Scientist: The target is adenosine monophosphate-protein transferase, possibly just one domain of it: MVIPAEANIIVGYSHFIKTVEDLNEIIRTHVPGSKYGIGFSEASGDRLIRYDGNDDDLVKACIENIRRISAGHTFVILIRNAYPINILNAVKMCQEVGSIFAATANPLQIIVYKGERGNGVLGVIDGYSPVGVESDADIEKRRQFLRRIGYKE

The starting minibinder is: NDEEDDKDPTEAVMRLKNGKIVVVLDRDVTADQRRQMQAVLRQMGRAFRAGGLAARAAEFEALIARLKDELVRRVLQRVLAHGVAIERQ

Backbone model:
Amino acid sequence: MVIPAEANIIVGYSHFIKTVEDLNEIIRTHVPGSKYGIGFSEASGDRLIRYDGNDDDLVKACIENIRRISAGHTFVILIRNAYPINILNAVKMCQEVGSIFAATANPLQIIVYKGERGNGVLGVIDGYSPVGVESDADIEKRRQFLRRIGYKE
Amino acid sequence: NDEEDDKDPTEAVMRLKNGKIVVVLDRDVTADQRRQMQAVLRQMGRAFRAGGLAARAAEFEALIARLKDELVRRVLQRVLAHGVAIERQ
């Protein structure tokens, strides 16, 4: 997947054309001042790639990502100056959104079945495999880090 | 064909009978990583089209396990699993 520098990506499934407008509204409301792009692939009707956003490079990257996946009802968000955690609940609560495949800043591979009539997302590879189980020292480092950056008390 | 699969450096492809499994790669994947993926995916595709991918799954798992690159192994392991599942349907 194309993930421009300092951007995070959300890839998901949504079943209706208003997805682009609803996602645009969510981003503008929850993270005003972010830079973003949105892409969505219709599964029927005109079967067009729909897009929106406030950053031309992120919108272009969304369109390219959707074109390469080429699976109906897939959407892509690329966002800077905000993180998926800032909007992900609102995206999941969007009426037409069925599932989230990935929300990450890591390297992301998408596995697609491309058939004669249409294509389907089979899965994702998000970042790297684990190298082990955290020790007591690792747990303590994690707890201190989370409190230092303000996500836990 | 092999030449067609080499034209797009942002994809790695396993050809089936009536379709293909495509991995949409991250921009940071190197040409060497992609070449390693593609070489094994071609072999897996030939096995699939011959109806023998599931029967040779252990052979492919052993081949993949010997590869040094973690991303290459992960991609190939995931595609092998999907290919076997599709063949058994």
């Amino acid at each position: 997947m194309v993930i421009p520098a300092e951007a995070n990506i959300i890839v998901g499934y949504s079943h209706f054309i208003k997805t682009v407008e609803d996602l645009n509204e969510i981003i503008r409301t929850h993270v005003p001042g972010s830079k973003y792009g949105i892409g969505f692939s219709e599964a029927s009707g005109d079967r067009l790639i729909r897009y929106d956003g406030n950053d031309d490079d992120l919108v272009k990257a969304c369109i390219e990502n959707i074109r390469r996946i080429s699976a109906g009802h897939t959407f892509v968000i690329l966002i800077r100056n905000a993180y998926p955690i800032n909007i992900l609940n609102a995206v999941k609560m969007c009426q037409e959104v069925g599932s989230i495949f990935a929300a990450t800043a890591n390297p992301l591979q998408i596995i697609v079945y491309k058939g004669e009539r249409g294509n389907g997302v089979l899965g994702v590879i998000d970042g790297y495999s684990p190298v082990g189980v955290e020790s007591d020292a690792d747990i303590e480092k994690r707890r201190q880090f989370l409190r230092r950056i303000g996500y836990k008390e | 064909n092999d030449e067609e699969d080499d034209k797009d450096p942002t994809e790695a492809v396993m050809r089936l009978k009536n379709g293909k499994i495509v991995v949409v790669l991250d921009r940071d994947v190197t040409a060497d990583q992609r070449r390693q993926m593609q070489a094994v995916l071609r072999q897996m595709g030939r096995a699939f089209r011959a109806g023998g991918l599931a029967a040779r799954a252990a052979e492919f798992e052993a081949l993949i396990a010997r590869l040094k690159d973690e991303l290459v192994r992960r991609v190939l392991q995931r595609v092998l699993a999907h290919g076997v599942a599709i063949e058994r349907q």

Colleague: Every structure and effect here is computed by a model, not measured.

Scientist: The binder's V22, in strand 2, makes a backbone hydrogen bond with target V112 and rests against target K114. Would V22P be a step backward?

Colleague: Yes, predicted binding worsens sharply, and the model finds no reliable placement for the binder. Proline lacks a backbone NH and fits strands poorly, so it probably disrupts the pairing.

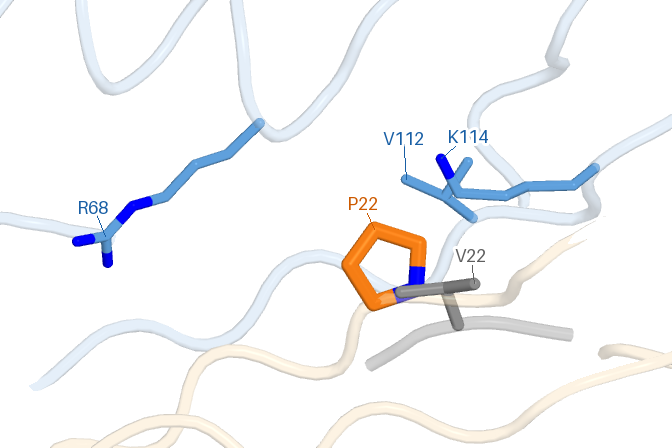
V22P is shown with the old side chain in gray, the new one in orange, and target R68, V112 and K114 in blue. Each close-up shows one of several predicted models, with close polar atoms joined by dashes; the text counts only contacts that most of the models share.

Scientist: Binder loop residue T10 lies against target R68 and hydrogen-bonds to it. Any binding penalty from T10S?

Colleague: Yes, a predicted penalty. Serine touches R68 without the hydrogen bond, perhaps because threonine's methyl helps orient the hydroxyl. Binder D26 gains a hydrogen bond to target L108's backbone, while binder R27 loses one to target I3's.

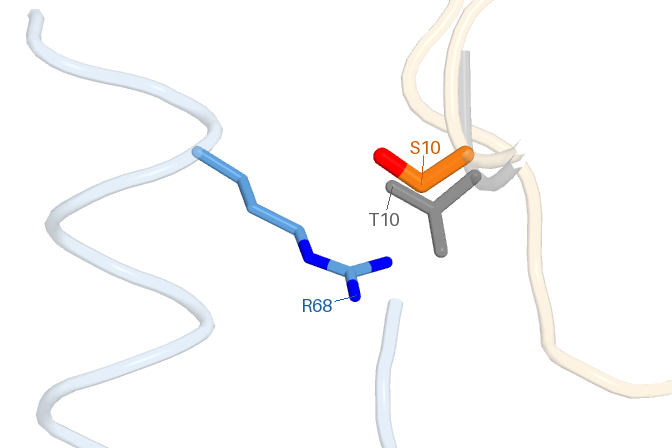
T10S is shown beside target R68.

Scientist: In the binder's helix 4, E70 contacts target Y128 and hydrogen-bonds to target S129's backbone. Would the E70P variant bind better or worse than the running best?

Colleague: Worse, by prediction. Proline keeps no consistent target contact, though binder R74 now reaches target I125. The lost contacts and proline's strain on a helix could both contribute.

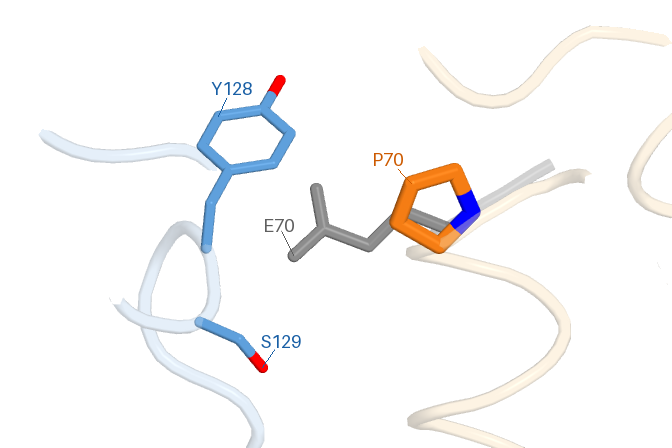
E70P is shown with target Y128 and S129.

Scientist: V29, in a binder loop, only grazes target Q109. Would V29L set the binder back?

Colleague: Yes, modelled binding falls a long way, and the binder's position becomes uncertain. So faint a contact doesn't explain so large a loss.

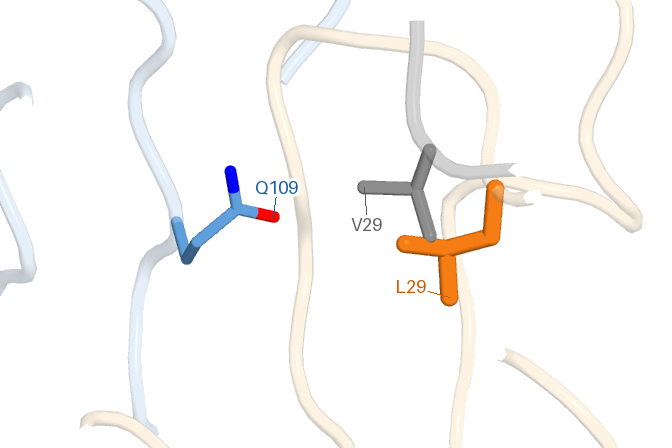
The V29L variant is overlaid on the earlier design's pose, near target Q109.

Scientist: Binder loop residue L25 shares a backbone hydrogen bond with target M1. Does L25Y carry a penalty?

Colleague: Yes, a heavy one in the prediction, with no dependable binding arrangement. A bulky ring may keep the loop from presenting its backbone to M1.

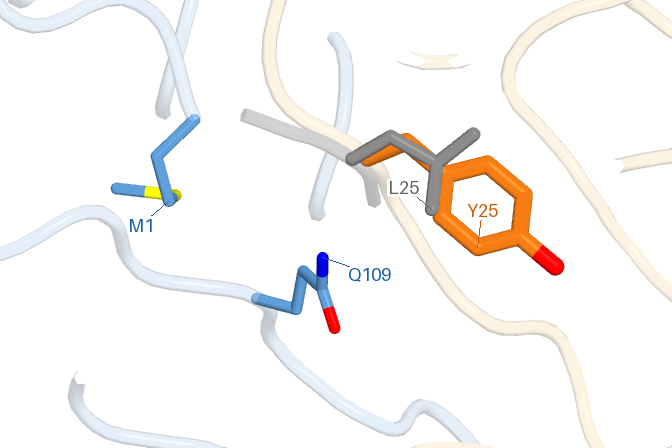
L25Y is shown with target M1 and Q109.

Scientist: Back to binder V22, paired with target V112 and touching target K114. Is V22W better or worse than the running best?

Colleague: It is predicted to bind far worse, and the model can't settle on a complex. Tryptophan is probably too large. With proline also losing, this position seems to need a compact, strand-friendly residue.

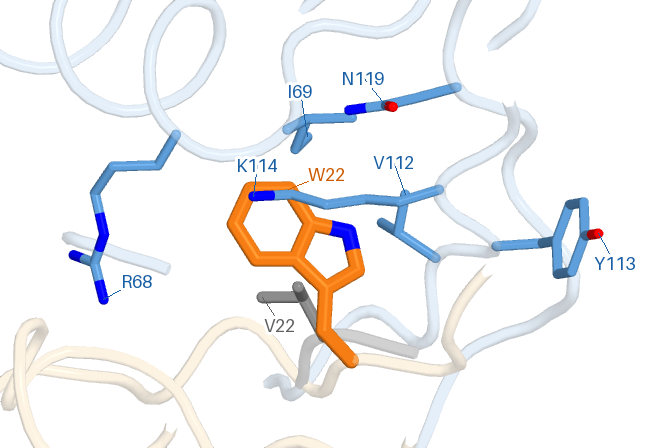
V22W is shown among target R68, I69, V112, Y113, K114 and N119.

Scientist: R74, in the binder's helix 4, leans on target Y128 and hydrogen-bonds to target S129. Would R74Q be a step backward?

Colleague: No, a predicted step forward, and it replaces the start as the running best. Glutamine sits against target I125. A shorter, uncharged side chain may suit that hydrophobic neighbor better.

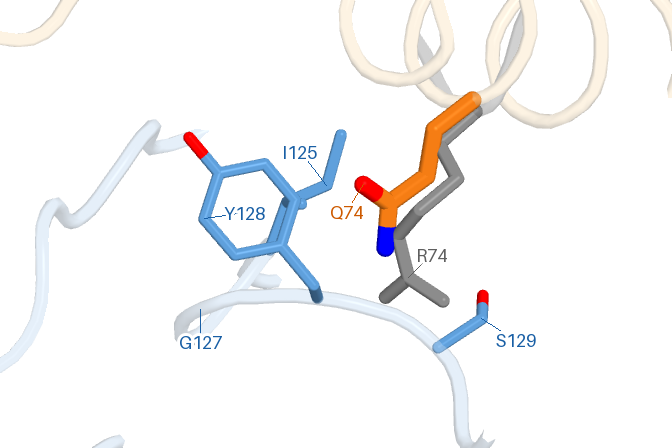
R74Q is shown with target I125, G127, Y128 and S129.

Scientist: Binder loop residue G19 just brushes target Y113, K114 and G115. Any penalty from G19V?

Colleague: Yes, a large computed penalty, leaving no trustworthy pose. The loop may need a backbone shape that glycine adopts easily, or lack room for a side chain.

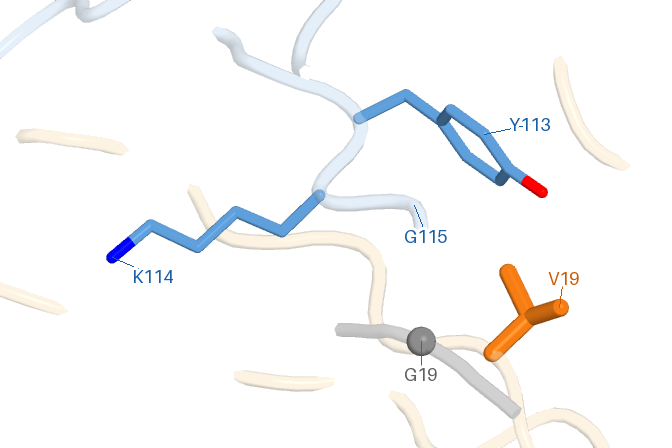
G19V is shown beside target Y113, K114 and G115.

Scientist: Take binder V29 again, with its light touch on target Q109. Would V29Y bind better or worse than the running best?

Colleague: Far worse, the model predicts. Tyrosine finds no stable target contact, binder T10 loses its hydrogen bond to target R68, and binder L71 comes off target Q109. Both larger replacements fare badly, suggesting that valine fits a tight space that helps shape the binder.

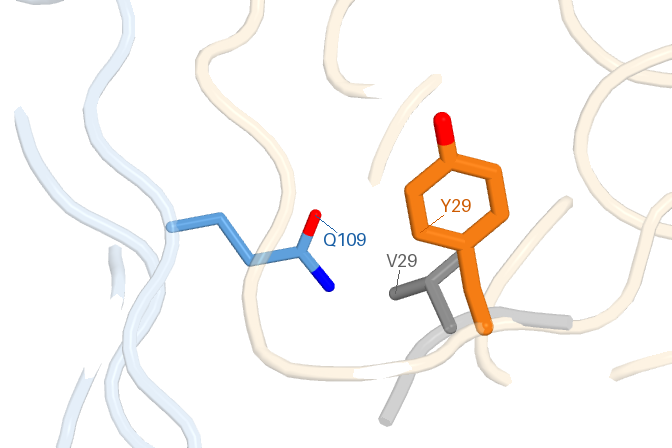
V29Y is shown near target Q109.

Scientist: In the running best, E11 on binder strand 1 forms salt bridges with target R68 and K114. Would E11Q lose ground?

Colleague: No, predicted binding improves, so the edit is kept alongside R74Q. Glutamine only skims K114. Binder D8 also loses its salt bridge to R68, binder T10 its hydrogen bond to R68, and binder Q74 its contact with target I125. These losses don't explain the gain.

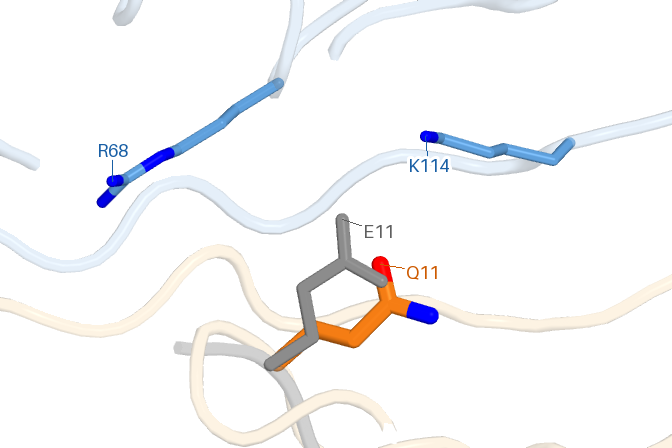
E11Q is shown with target R68 and K114.

Scientist: R78, on binder helix 4, lies across target I111 and I125 and hydrogen-bonds to target V124's backbone. Any cost to R78F?

Colleague: Yes, a steep cost in predicted binding. Phenylalanine touches target I111, L122, G123 and I125 but cannot make that hydrogen bond. Binder V23 gains contact with I111, while binder H82 loses it. The broader packing apparently cannot replace arginine's polar anchor.

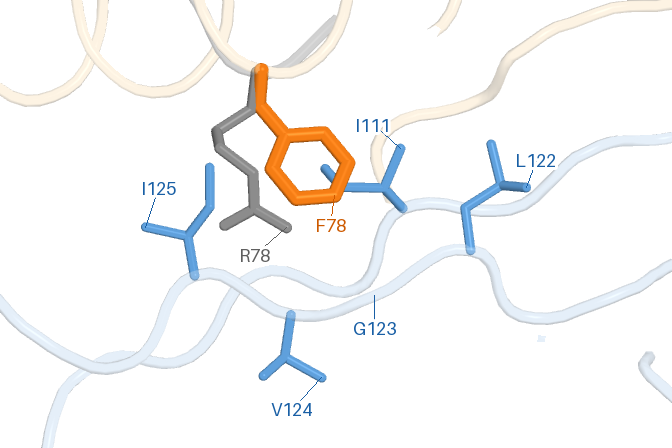
R78F is shown among target I111, L122, G123, V124 and I125.

Scientist: Binder loop residue R27 currently shares a backbone hydrogen bond with target M1. Would R27D bind better or worse than the running best?

Colleague: Better, by prediction, and it joins R74Q+E11Q. Aspartate keeps that bond, contacts target V2 and forms a salt bridge with target R68. Replacing a positive charge with a negative one near that arginine is the likely benefit.

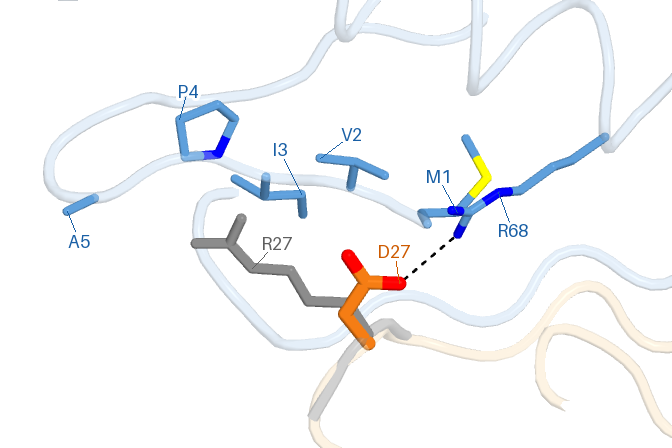
R27D is shown with target M1 through A5 and R68.

Scientist: H82, in binder helix 4, nestles against target I111 and L122. Would H82Y be a step backward?

Colleague: No, in predicted binding it's more like standing still, so histidine stays. Tyrosine keeps those contacts and hydrogen-bonds to L122's backbone. Binder V23 also meets I111, and binder D26 pairs with target L108's backbone. Either ring may cover this patch adequately, as the extra contacts bring no evident gain.

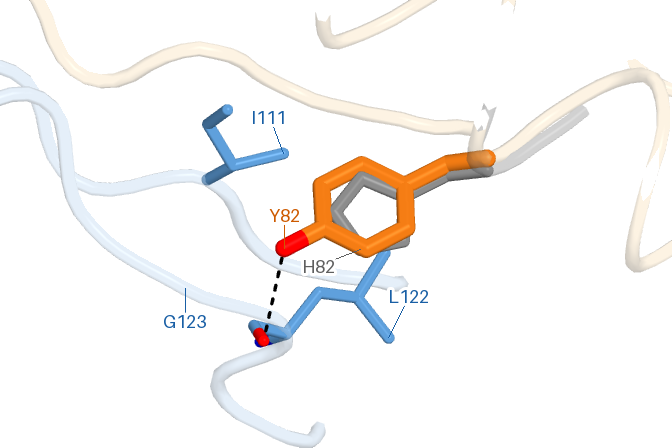
H82Y is shown with target I111, L122 and G123.

Scientist: Returning to binder L25 and its backbone bond with target M1, is there a penalty for L25H?

Colleague: Yes, a severe one is predicted, and the binder has no convincing placement. Histidine and tyrosine both bring flat rings with polar groups, so leucine's aliphatic shape may be what supports this loop.

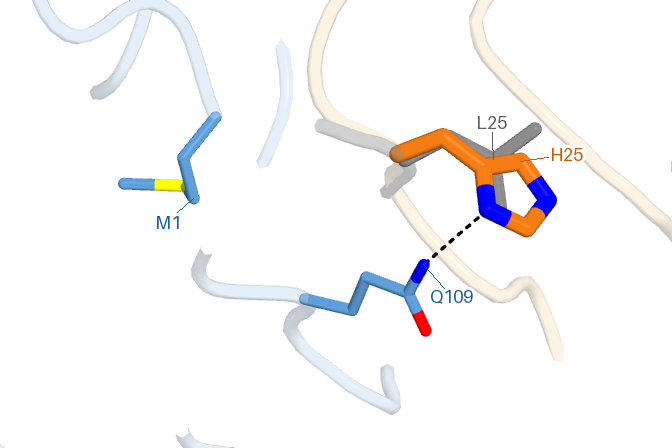
L25H is shown with target M1 and Q109.

Scientist: Binder loop residue L16 presses against target Y113. Is L16V better or worse than the running best?

Colleague: Its modelled binding is worse. Valine hardly reaches Y113, so the shorter side chain probably gives up useful hydrophobic contact.

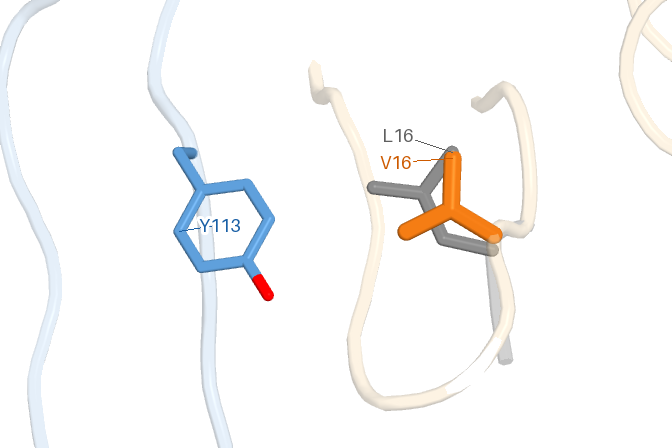
L16V is shown beside target Y113.

Scientist: Which design comes out best overall?

Colleague: R74Q+E11Q+R27D, which has a confidently modelled interface and is predicted to bind far better than the start. Its sequence is: NDEEDDKDPTQAVMRLKNGKIVVVLDDDVTADQRRQMQAVLRQMGRAFRAGGLAARAAEFEALIARLKDELVRQVLQRVLAHGVAIERQ

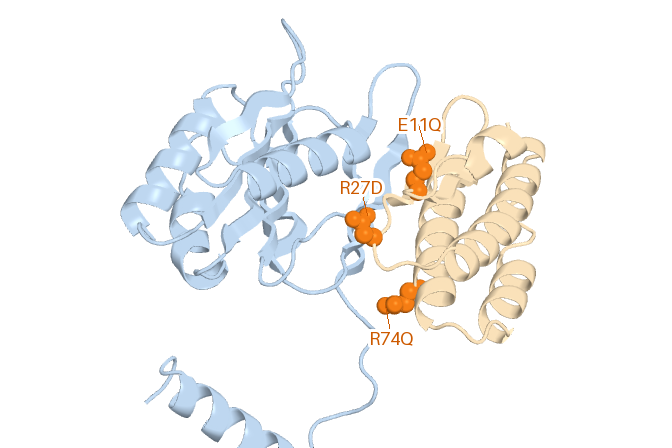
The whole final complex is shown with the target in pale blue, the binder in pale orange and the side chains of R74Q+E11Q+R27D as orange spheres.

Scientist: So what does this target want from a binder?

Colleague: The predictions favor a backbone-paired strand, with binder K20, V22 and V24 bonding to target K114, V112 and I110, followed by a loop whose L25 and D27 hold target M1. Binder helix 4 covers the hydrophobic target residues I111, L122 and I125 with V75, R78 and H82. On that helix, the model prefers arginine at 78 for its bond to the target backbone, glutamate at 70 against target Y128, and neutral glutamine at 74, which hydrogen-bonds to target S129 in the final design. Histidine or tyrosine serves at 82.

Elsewhere on the binder, the predictions favor an acid at 27 and threonine at 10, both by target R68, glutamine over glutamate at 11, and leucine's reach at 16. They argue against proline at 22 or 70, extra bulk at 19, 22 or 29, and polar rings at 25. Even binder positions that scarcely meet the target, such as G19 and V29, can have little tolerance for change.